Designing a minibinder against a Pseudomonas acyl carrier protein

The target is acyl carrier protein from the Pseudomonas syringae group: MDRVAIRQSVFDELGIILVDKSEIREKATFDDLVLDNHDIERLFSVLGKKFKLEFPNDMKAKPTTLAMVIDMILFRRGTVGGQ

The starting design is a minibinder of 94 residues: SELDELKEEAEEIAREGIEEISKLEDDEEIAEKADELAERFMPLYRRAKRLSPEDAEKLYAAFKARVRQAKAAGEITGDKAKAVVDAGERKVSQ

The predicted pose of the binder on its target:
């Protein structure tokens, strides 16, 4: 799965959580998007199930950008192939 | 539908609260007003919850979306939007 496909999946899932997609972009932090802790946990729960990953707690911090989430998934994409 | 009516009421409450909060500069006043706004929302949240848990979630999402839209439109700052969303999370989570 390439980076474009991962980005689209992350943006699609975030759009479901937020209802309003108007500010979803790679440079946006969770803080920029005004995500609360409930929204952040829901996002990582859905992404964890989709990509079969666990995310470190420091990824759930408000300064985290969507680009950082996408890149973490891209980096870890080989784990499904290994197991 | 009753959920649609609740959504309209929640959006009106949010619009009024956002207008009040947009004029504030003091962090304590902003936090107090955000808490009051969240309290005004809660009766609607509880009515939606009696319909179903899914309806309550949809209503809460609509409330947050209105706040985020106001921030995107420049009507309030990001810090003010965060104060309102955080206050709502505290009330909904009990």
């Amino acid at each position: 799965m390439d980076r474009v496909a991962i980005r689209q999946s992350v943006f699609d899932e975030l759009g479901i959580i937020l209802v309003d997609k108007s500010e979803i972009r790679e440079k946006a932090t969770f803080d920029d998007l005004v995500l609360d802790n409930h929204d952040i946990e829901r996002l990582f729960s859905v992404l964890g199930k989709k990509f079969k990953l666990e995310f470190p707690n420091d990824m759930k911090a408000k300064p985290t950008t969507l680009a950082m989430v996408i890149d973490m998934i891209l980096f870890r994409r080989g784990t499904v192939g290994g197991q | 539908s009753e959920l649609d009516e609740l959504k309209e009421e929640a959006e009106e409450i949010a619009r009024e609260g956002i207008e009040e909060i947009s004029k504030l500069e003091d962090d304590e006043e902003i936090a107090e007003k955000a808490d009051e706004l969240a309290e005004r929302f809660m009766p609607l949240y509880r009515r939606a919850k009696r319909l179903s848990p899914e309806d309550a979630e949809k209503l809460y999402a609509a409330f947050k979306a209105r706040v985020r839209q106001a921030k995107a439109a420049g009507e309030i700052t990001g810090d003010k939007a965060k104060a309102v969303v955080d206050a709502g999370e505290r009330k909904v989570s009990q």

The site on the target is largely acidic. Target residues Asp20, Glu23, Asp31, Asp32, Asp36 and Asp39 lie among the hydrophobic side chains of Leu18, Val19 and Val34, with Asn37, His38 and Lys62 offering other polar groups.

The binder meets this surface with its third and fourth helices. From helix 3, Tyr60 hydrogen bonds to target Asp36, while Lys64, Arg68 and Lys71 form salt bridges with the target's acids. From helix 4, Ala81 and Val85 rest against target Val34, Lys82 pairs with target Asp31, and Glu89 lies beside target Asp36.

Each candidate is made from the current lead, the best design so far, and compared with it. All structures, gains, losses and ties described here are computed, not measured.

What happens with p.Arg68Trp, which puts a large aromatic ring on helix 3?

Prediction: The candidate ranks far lower, and the starting design remains the current lead. Binder Arg68 lies against target Leu18 and Val34, hydrogen bonds to the backbone of Leu33 and Val34, and forms a salt bridge with Asp39. With tryptophan, no reliable complex emerges. The ring offers hydrophobic surface, but probably cannot replace arginine's charge and spread of hydrogen bond donors.

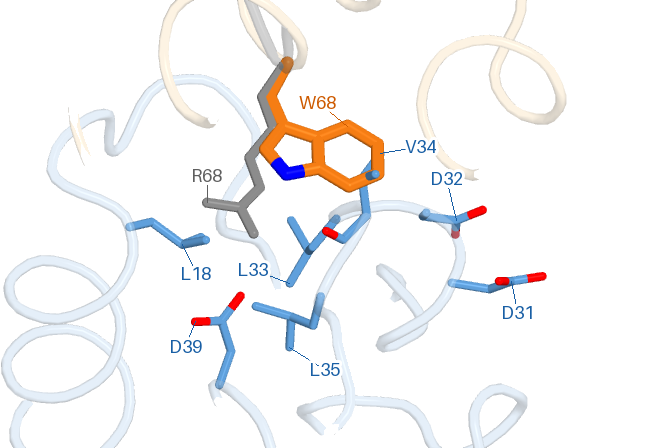
The p.Arg68Trp variant is laid onto the earlier design's pose, with the old side chain gray, the new one orange and target residues, including Leu18, Val34 and Asp39, blue. Throughout, dashed lines are the polar contacts of just the one model drawn; only those that persist from model to model count as bonds in the text.

How do smaller side chains on helices 3 and 4 fare in p.Arg68Val + p.Glu89Ser?

Prediction: Computed binding goes down sharply, and neither change is kept. Valine cannot supply the polar bonds of binder Arg68, and serine may be too short to reach the backbone of target Asn37 and His38 as binder Glu89 does. The binder's placement becomes uncertain. The previous candidate makes the missing arginine the likelier cause, though this pair does not separate the effects.

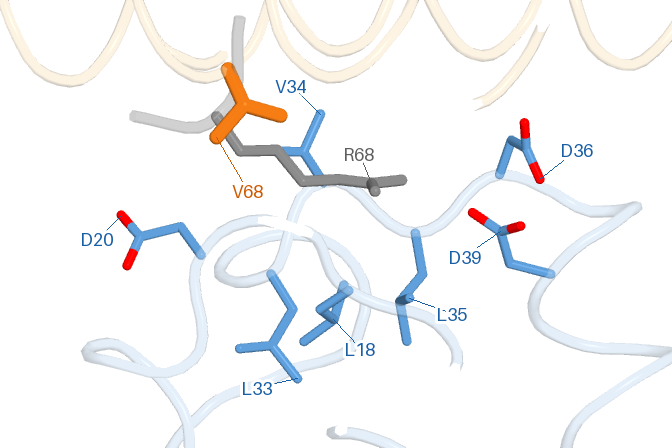
The p.Arg68Val change is shown with target Leu18, Leu33, Val34 and Asp39.

What follows from p.Lys71Ala + p.Ala72Glu, at neighboring positions on helix 3?

Prediction: This pair ranks lower, so the current lead stands. Binder Lys71 forms a salt bridge with target Glu23 and a hydrogen bond to the backbone of target Asp32, while binder Ala72 touches that same Glu23. The candidate has no dependable bound arrangement to inspect, but removing a positive charge and adding a negative one beside a glutamate plausibly turns attraction into repulsion.

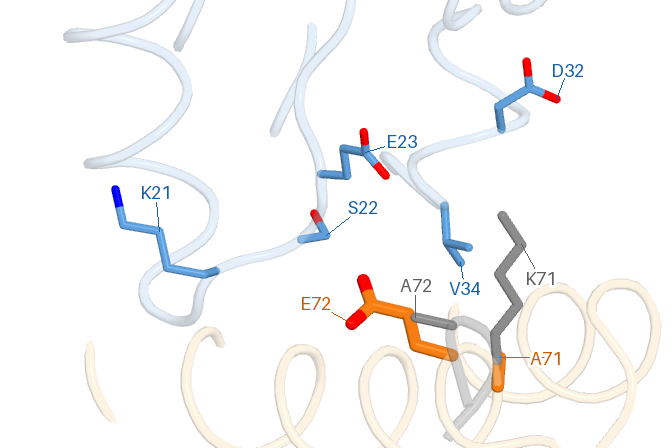
The changes p.Lys71Ala + p.Ala72Glu appear with target Ser22, Glu23 and Asp32.

What if leucines replace glutamates on helices 3 and 4, in p.Glu57Leu + p.Glu89Leu?

Prediction: Predicted binding is essentially unchanged, and the pair is not adopted. Binder Glu57 only grazes target His38 and Arg42, and Leu57 makes no lasting contact. Binder Leu89 gives up the backbone hydrogen bonds of Glu89 but rests against target Asp36 and His38. Relief from the like charges at target Asp36 may offset the lost bonds.

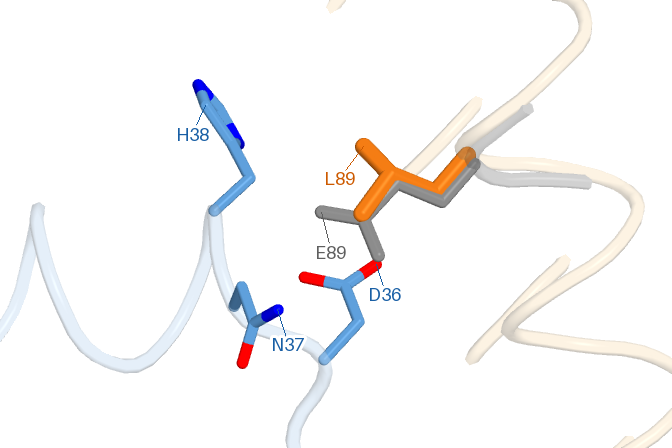
The p.Glu89Leu change is drawn beside target Asp36, Asn37 and His38.

Does reversing that charge on helix 4, with p.Glu89Arg, make a difference?

Prediction: The candidate ranks about level with the current lead, which keeps Glu89. Binder Arg89 forms a salt bridge with target Asp36 and a hydrogen bond to target His38. However, the old backbone bonds disappear, as does the bond from binder Tyr60 to target Asp36. The new pairing seems to trade one set of interactions for another of similar worth.

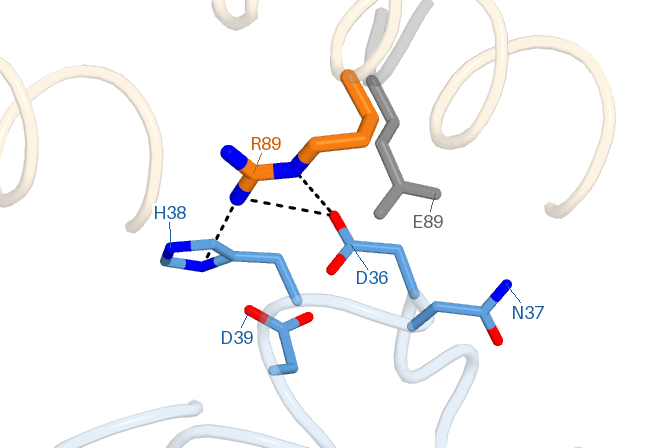
The p.Glu89Arg change is shown with target Asp36, Asn37, His38 and Asp39.

What comes of p.Gly78Leu, which adds a side chain to helix 4?

Prediction: Predicted binding is improved, and this candidate becomes the current lead. Binder Gly78 has no consistent contact with the target, whereas Leu78 reaches target Asp32. Binder Lys71 also settles against its salt bridge partner, target Glu23. The added contact may account for the gain, and leucine's greater preference for helices could help too.

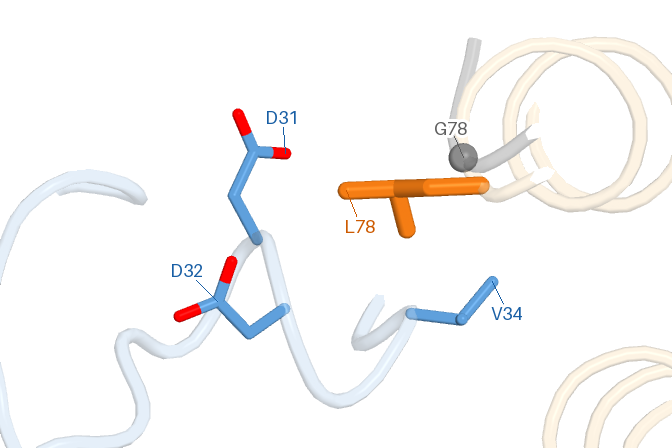
The p.Gly78Leu change appears with target Asp31, Asp32 and Val34.

How does the design respond to an acid on helix 3, in p.Ala61Glu?

Prediction: The result is a predicted loss, so alanine stays. Binder Ala61 only brushes target Leu18, while Glu61 forms a salt bridge with target Arg42. That new contact does not explain the outcome. Possibly another negative charge near such an acidic surface costs more than the local pairing returns.

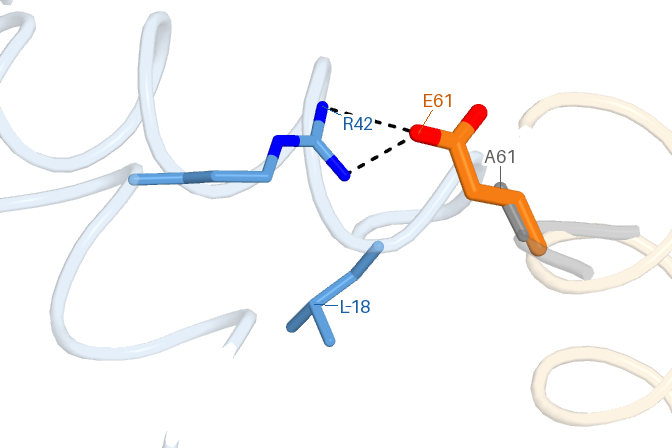
The p.Ala61Glu change is drawn with target Leu18 and Arg42.

Where does p.Glu57Thr + p.Leu78His, on helices 3 and 4, place the design?

Prediction: It ranks lower and is set aside. In the current lead, binder Glu57 hydrogen bonds to target His38, a contact that threonine does not maintain. Binder His78 touches target Asp31 and Asp32 and bonds to the Asp31 backbone. Elsewhere, binder Lys71 and Ala72 lose their close fit with target Glu23, and binder Asp86 loses a salt bridge with target Lys62. These scattered losses may outweigh the new bond, but neither change can be singled out.

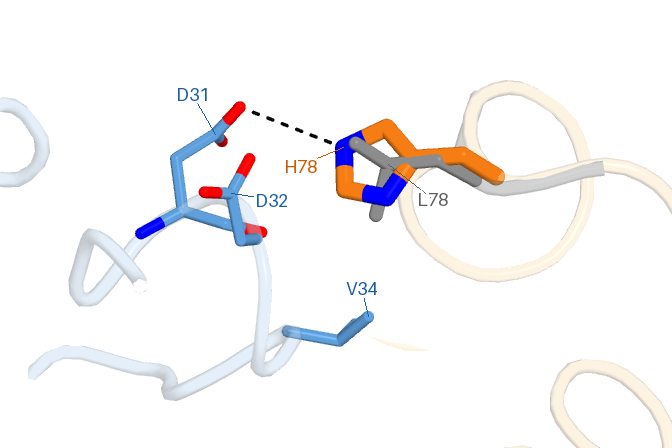
The p.Leu78His change is shown beside target Asp31, Asp32 and Val34.

What is the effect of adjacent hydrophobic residues on helix 3, in p.Arg68Leu + p.Gln69Ile?

Prediction: Predicted binding is greatly reduced, and the current lead is retained. Binder Gln69 only skims target Asp20, but binder Arg68 here bonds to the backbone of target Ile17, Leu33 and Val34 and pairs with Asp39. The candidate cannot be placed reliably on the target. Tryptophan, valine and leucine at position 68 all accompany large predicted losses, suggesting that hydrophobic contact alone is insufficient there.

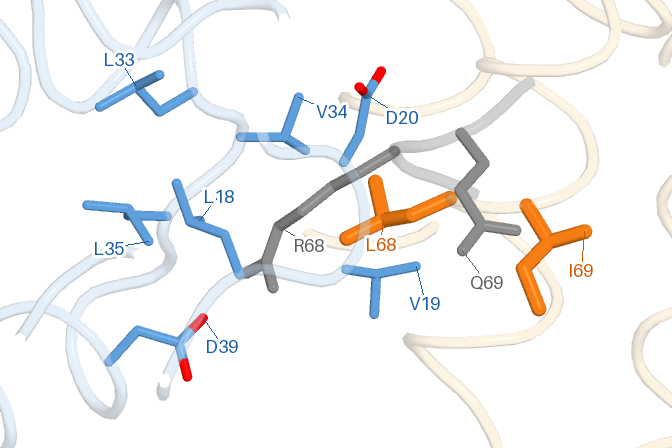
The changes p.Arg68Leu + p.Gln69Ile appear with target Leu18, Asp20, Val34 and Asp39.

What about p.Ala72Ile + p.Ser93Asp, which enlarges a side chain on helix 3 and adds an acid to helix 4?

Prediction: Computed binding goes up, and both changes join Leu78 in the current lead. Binder Ile72 lies against target Asp20 and Glu23, as Ala72 does in the preceding lead, perhaps filling the space more fully. Binder Asp93 hydrogen bonds to target His38, where Ser93 has no stable partner. Either change, or both, could supply the gain.

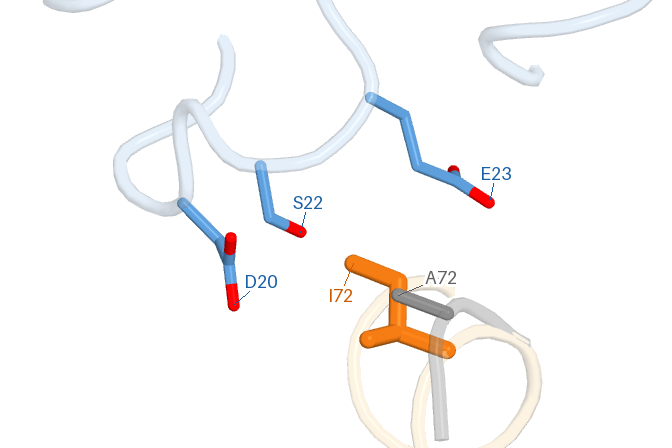
The p.Ala72Ile change is drawn with target Asp20, Ser22 and Glu23.

What happens when one positive residue replaces another on helix 3, in p.Lys64Arg?

Prediction: The candidate ranks far lower, and lysine is kept. Both side chains form salt bridges with target Asp36 and Asp39. Binder Arg68 loses its bond to the backbone of target Leu33, while binder Tyr60 gains contact with target His38 and binder Glu89 pairs with target Lys62. These shifts do not readily explain so large a drop. Conserving charge evidently does not guarantee the same predicted binding.

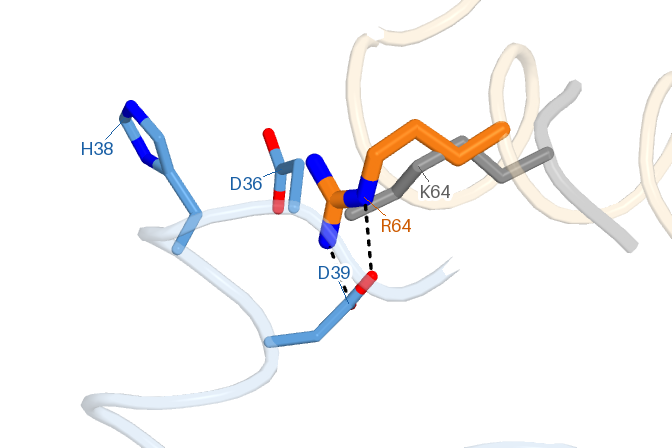
The p.Lys64Arg change is shown with target Asp36, His38 and Asp39.

How does helix 4 take a larger residue and a shorter acid, in p.Val85Tyr + p.Glu89Asp?

Prediction: A large predicted loss leaves the current lead in place. Binder Val85 fits against target Val34 and Asp36, and binder Glu89 hydrogen bonds to target Asn37. The candidate yields no trustworthy complex. Tyrosine may crowd the interface, and aspartate may fall short of its partner. The earlier tolerance at position 89 points toward the tyrosine, without proving it responsible.

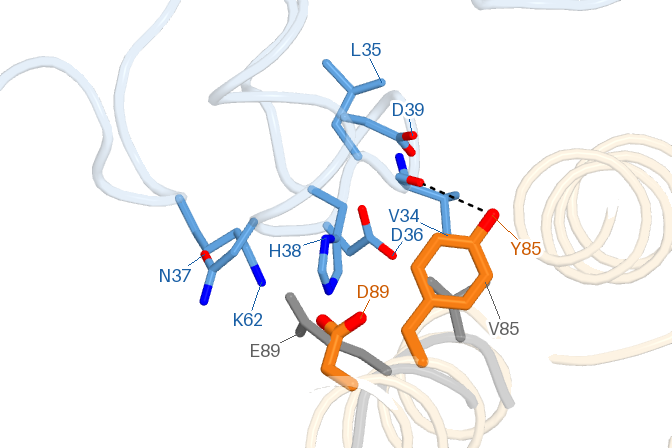
The changes p.Val85Tyr + p.Glu89Asp appear with target Val34, Asp36, Asn37 and His38.

What does p.Ala81Phe do, one turn away on helix 4?

Prediction: Computed binding falls steeply, and the change is dropped. The methyl group of binder Ala81 sits directly against target Val34, and with phenylalanine the binder finds no well-defined position. Although a ring suits a hydrophobic partner chemically, there is probably too little room for one here.

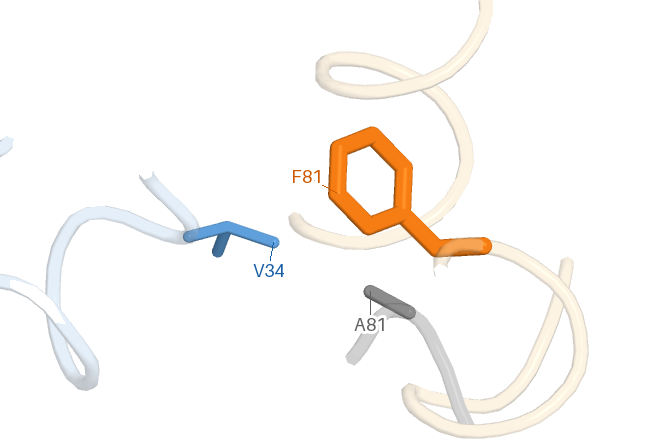
The p.Ala81Phe change is drawn beside target Val34.

What results from enlarging alanines on helices 1 and 3, in p.Ala10Leu + p.Ala65Phe?

Prediction: The candidate ranks higher and becomes the current lead, carrying both changes. Neither alanine has a persistent target contact. Binder Phe65 now reaches target Val19, and binder Gln69 comes to rest against target Asp20. Covering the hydrophobic valine is a plausible source of the gain, although binder Leu10, still without a steady partner on the target, might contribute through the fold. Binder Arg68 again loses its bond to target Leu33, so that loss alone is unlikely to explain the p.Lys64Arg result.

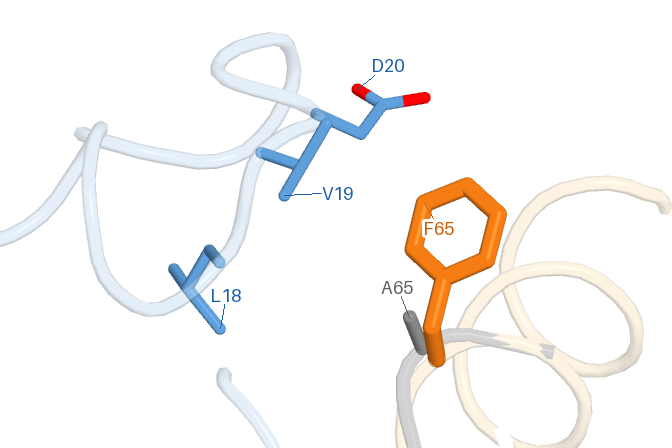
The p.Ala65Phe change is shown with target Leu18, Val19 and Asp20.

How does p.Lys71Leu + p.Ile72Ala fare, removing a charge and restoring an alanine on helix 3?

Prediction: Predicted binding is much reduced, and neither change is carried forward. Binder Leu71 lacks lysine's links to target Glu23 and the Asp32 backbone, and merely grazes target Val34. Binder Ala72 only brushes target Val19 and Asp20, and binder Gln69 loses its fit against that aspartate. Since earlier leads accommodate Ala72, the missing lysine is the stronger suspect.

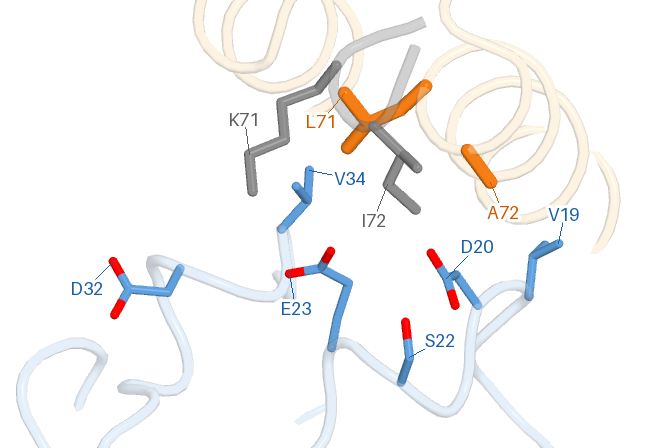
The changes p.Lys71Leu + p.Ile72Ala appear with target Asp20, Glu23, Asp32 and Val34.

What if the same leucine comes with a longer acid on helix 4, in p.Lys71Leu + p.Asp86Glu?

Prediction: This candidate ranks far below the current lead and is discarded. Binder Leu71 makes only glancing contact with target Asp32 and Val34, and binder Glu86 fails to preserve the salt bridge from Asp86 to target Lys62. Binder Gln69 and Ile72 also loosen from target Asp20. Lys71 may help hold this stretch of helix in place, though the change at 86 could share the blame.

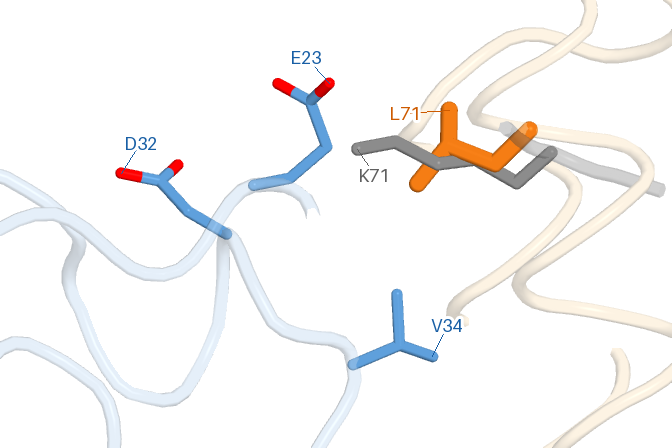
The p.Lys71Leu change is drawn with target Glu23, Asp32 and Val34.

What follows from p.Lys71Gly + p.Asp93Leu, which removes a charged side chain from each contacting helix?

Prediction: There is a large predicted loss, and the current lead holds. Glycine cannot reproduce the bonds of binder Lys71 and may weaken helix 3, while leucine cannot hydrogen bond to target His38 as binder Asp93 does. With no credible bound structure for the candidate, these explanations remain inferences.

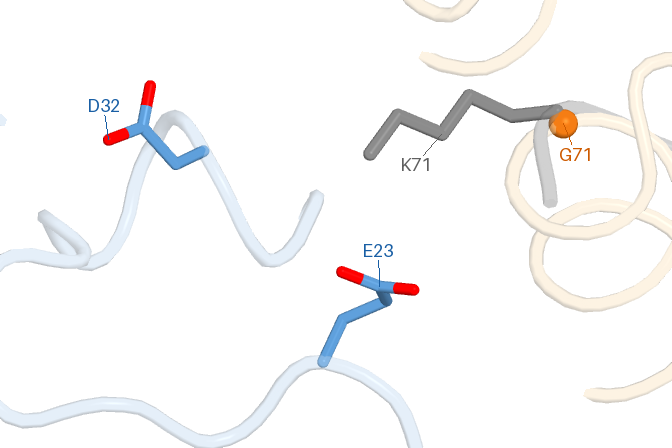
The p.Lys71Gly change is shown with target Glu23 and Asp32.

The best design overall carries p.Ala10Leu + p.Ala65Phe + p.Ala72Ile + p.Gly78Leu + p.Ser93Asp. It ranks far higher than the start, and its interface is predicted with confidence.

Its sequence is: SELDELKEELEEIAREGIEEISKLEDDEEIAEKADELAERFMPLYRRAKRLSPEDAEKLYAAFKFRVRQAKIAGEITLDKAKAVVDAGERKVDQ

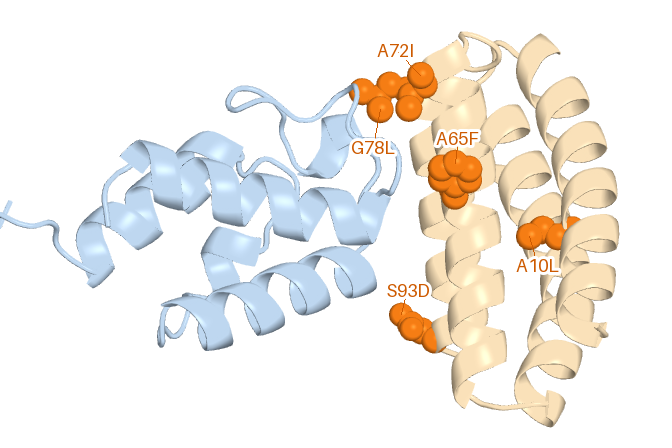
The whole final complex is shown with the target pale blue, the binder pale orange and the side chains that differ from the start as orange spheres.

Against this target, the predictions favor a positively charged core on binder helix 3. Lys64 pairs with target Asp36 and Asp39, Arg68 joins target Asp39 and the Val34 backbone, and Lys71 links target Glu23 and the Asp32 backbone. On helix 4, compact side chains at binder positions 81 and 85 appear to suit target Val34, while binder Lys82 and Asp86 meet opposite charges at target Asp31 and Lys62.

Around that core, the predictions favor added contact. Binder Leu78 against target Asp32 is the only gain isolated by a single change. Binder Phe65 at target Val19, Ile72 at target Asp20 and Glu23, and Asp93 at target His38 each have support only as part of a pair. Binder position 89 appears flexible, with glutamate, arginine and, in a paired change, leucine ranking alike.

The predictions argue against replacing binder Arg68 or Lys71 with uncharged residues, exchanging Lys64 for arginine, or placing an aromatic ring at 81 and probably 85. They also disfavor glutamate at 61 and possibly 72. A new salt bridge or hydrogen bond does not by itself ensure a predicted gain, so each is best judged alongside what happens to the rest of the interface.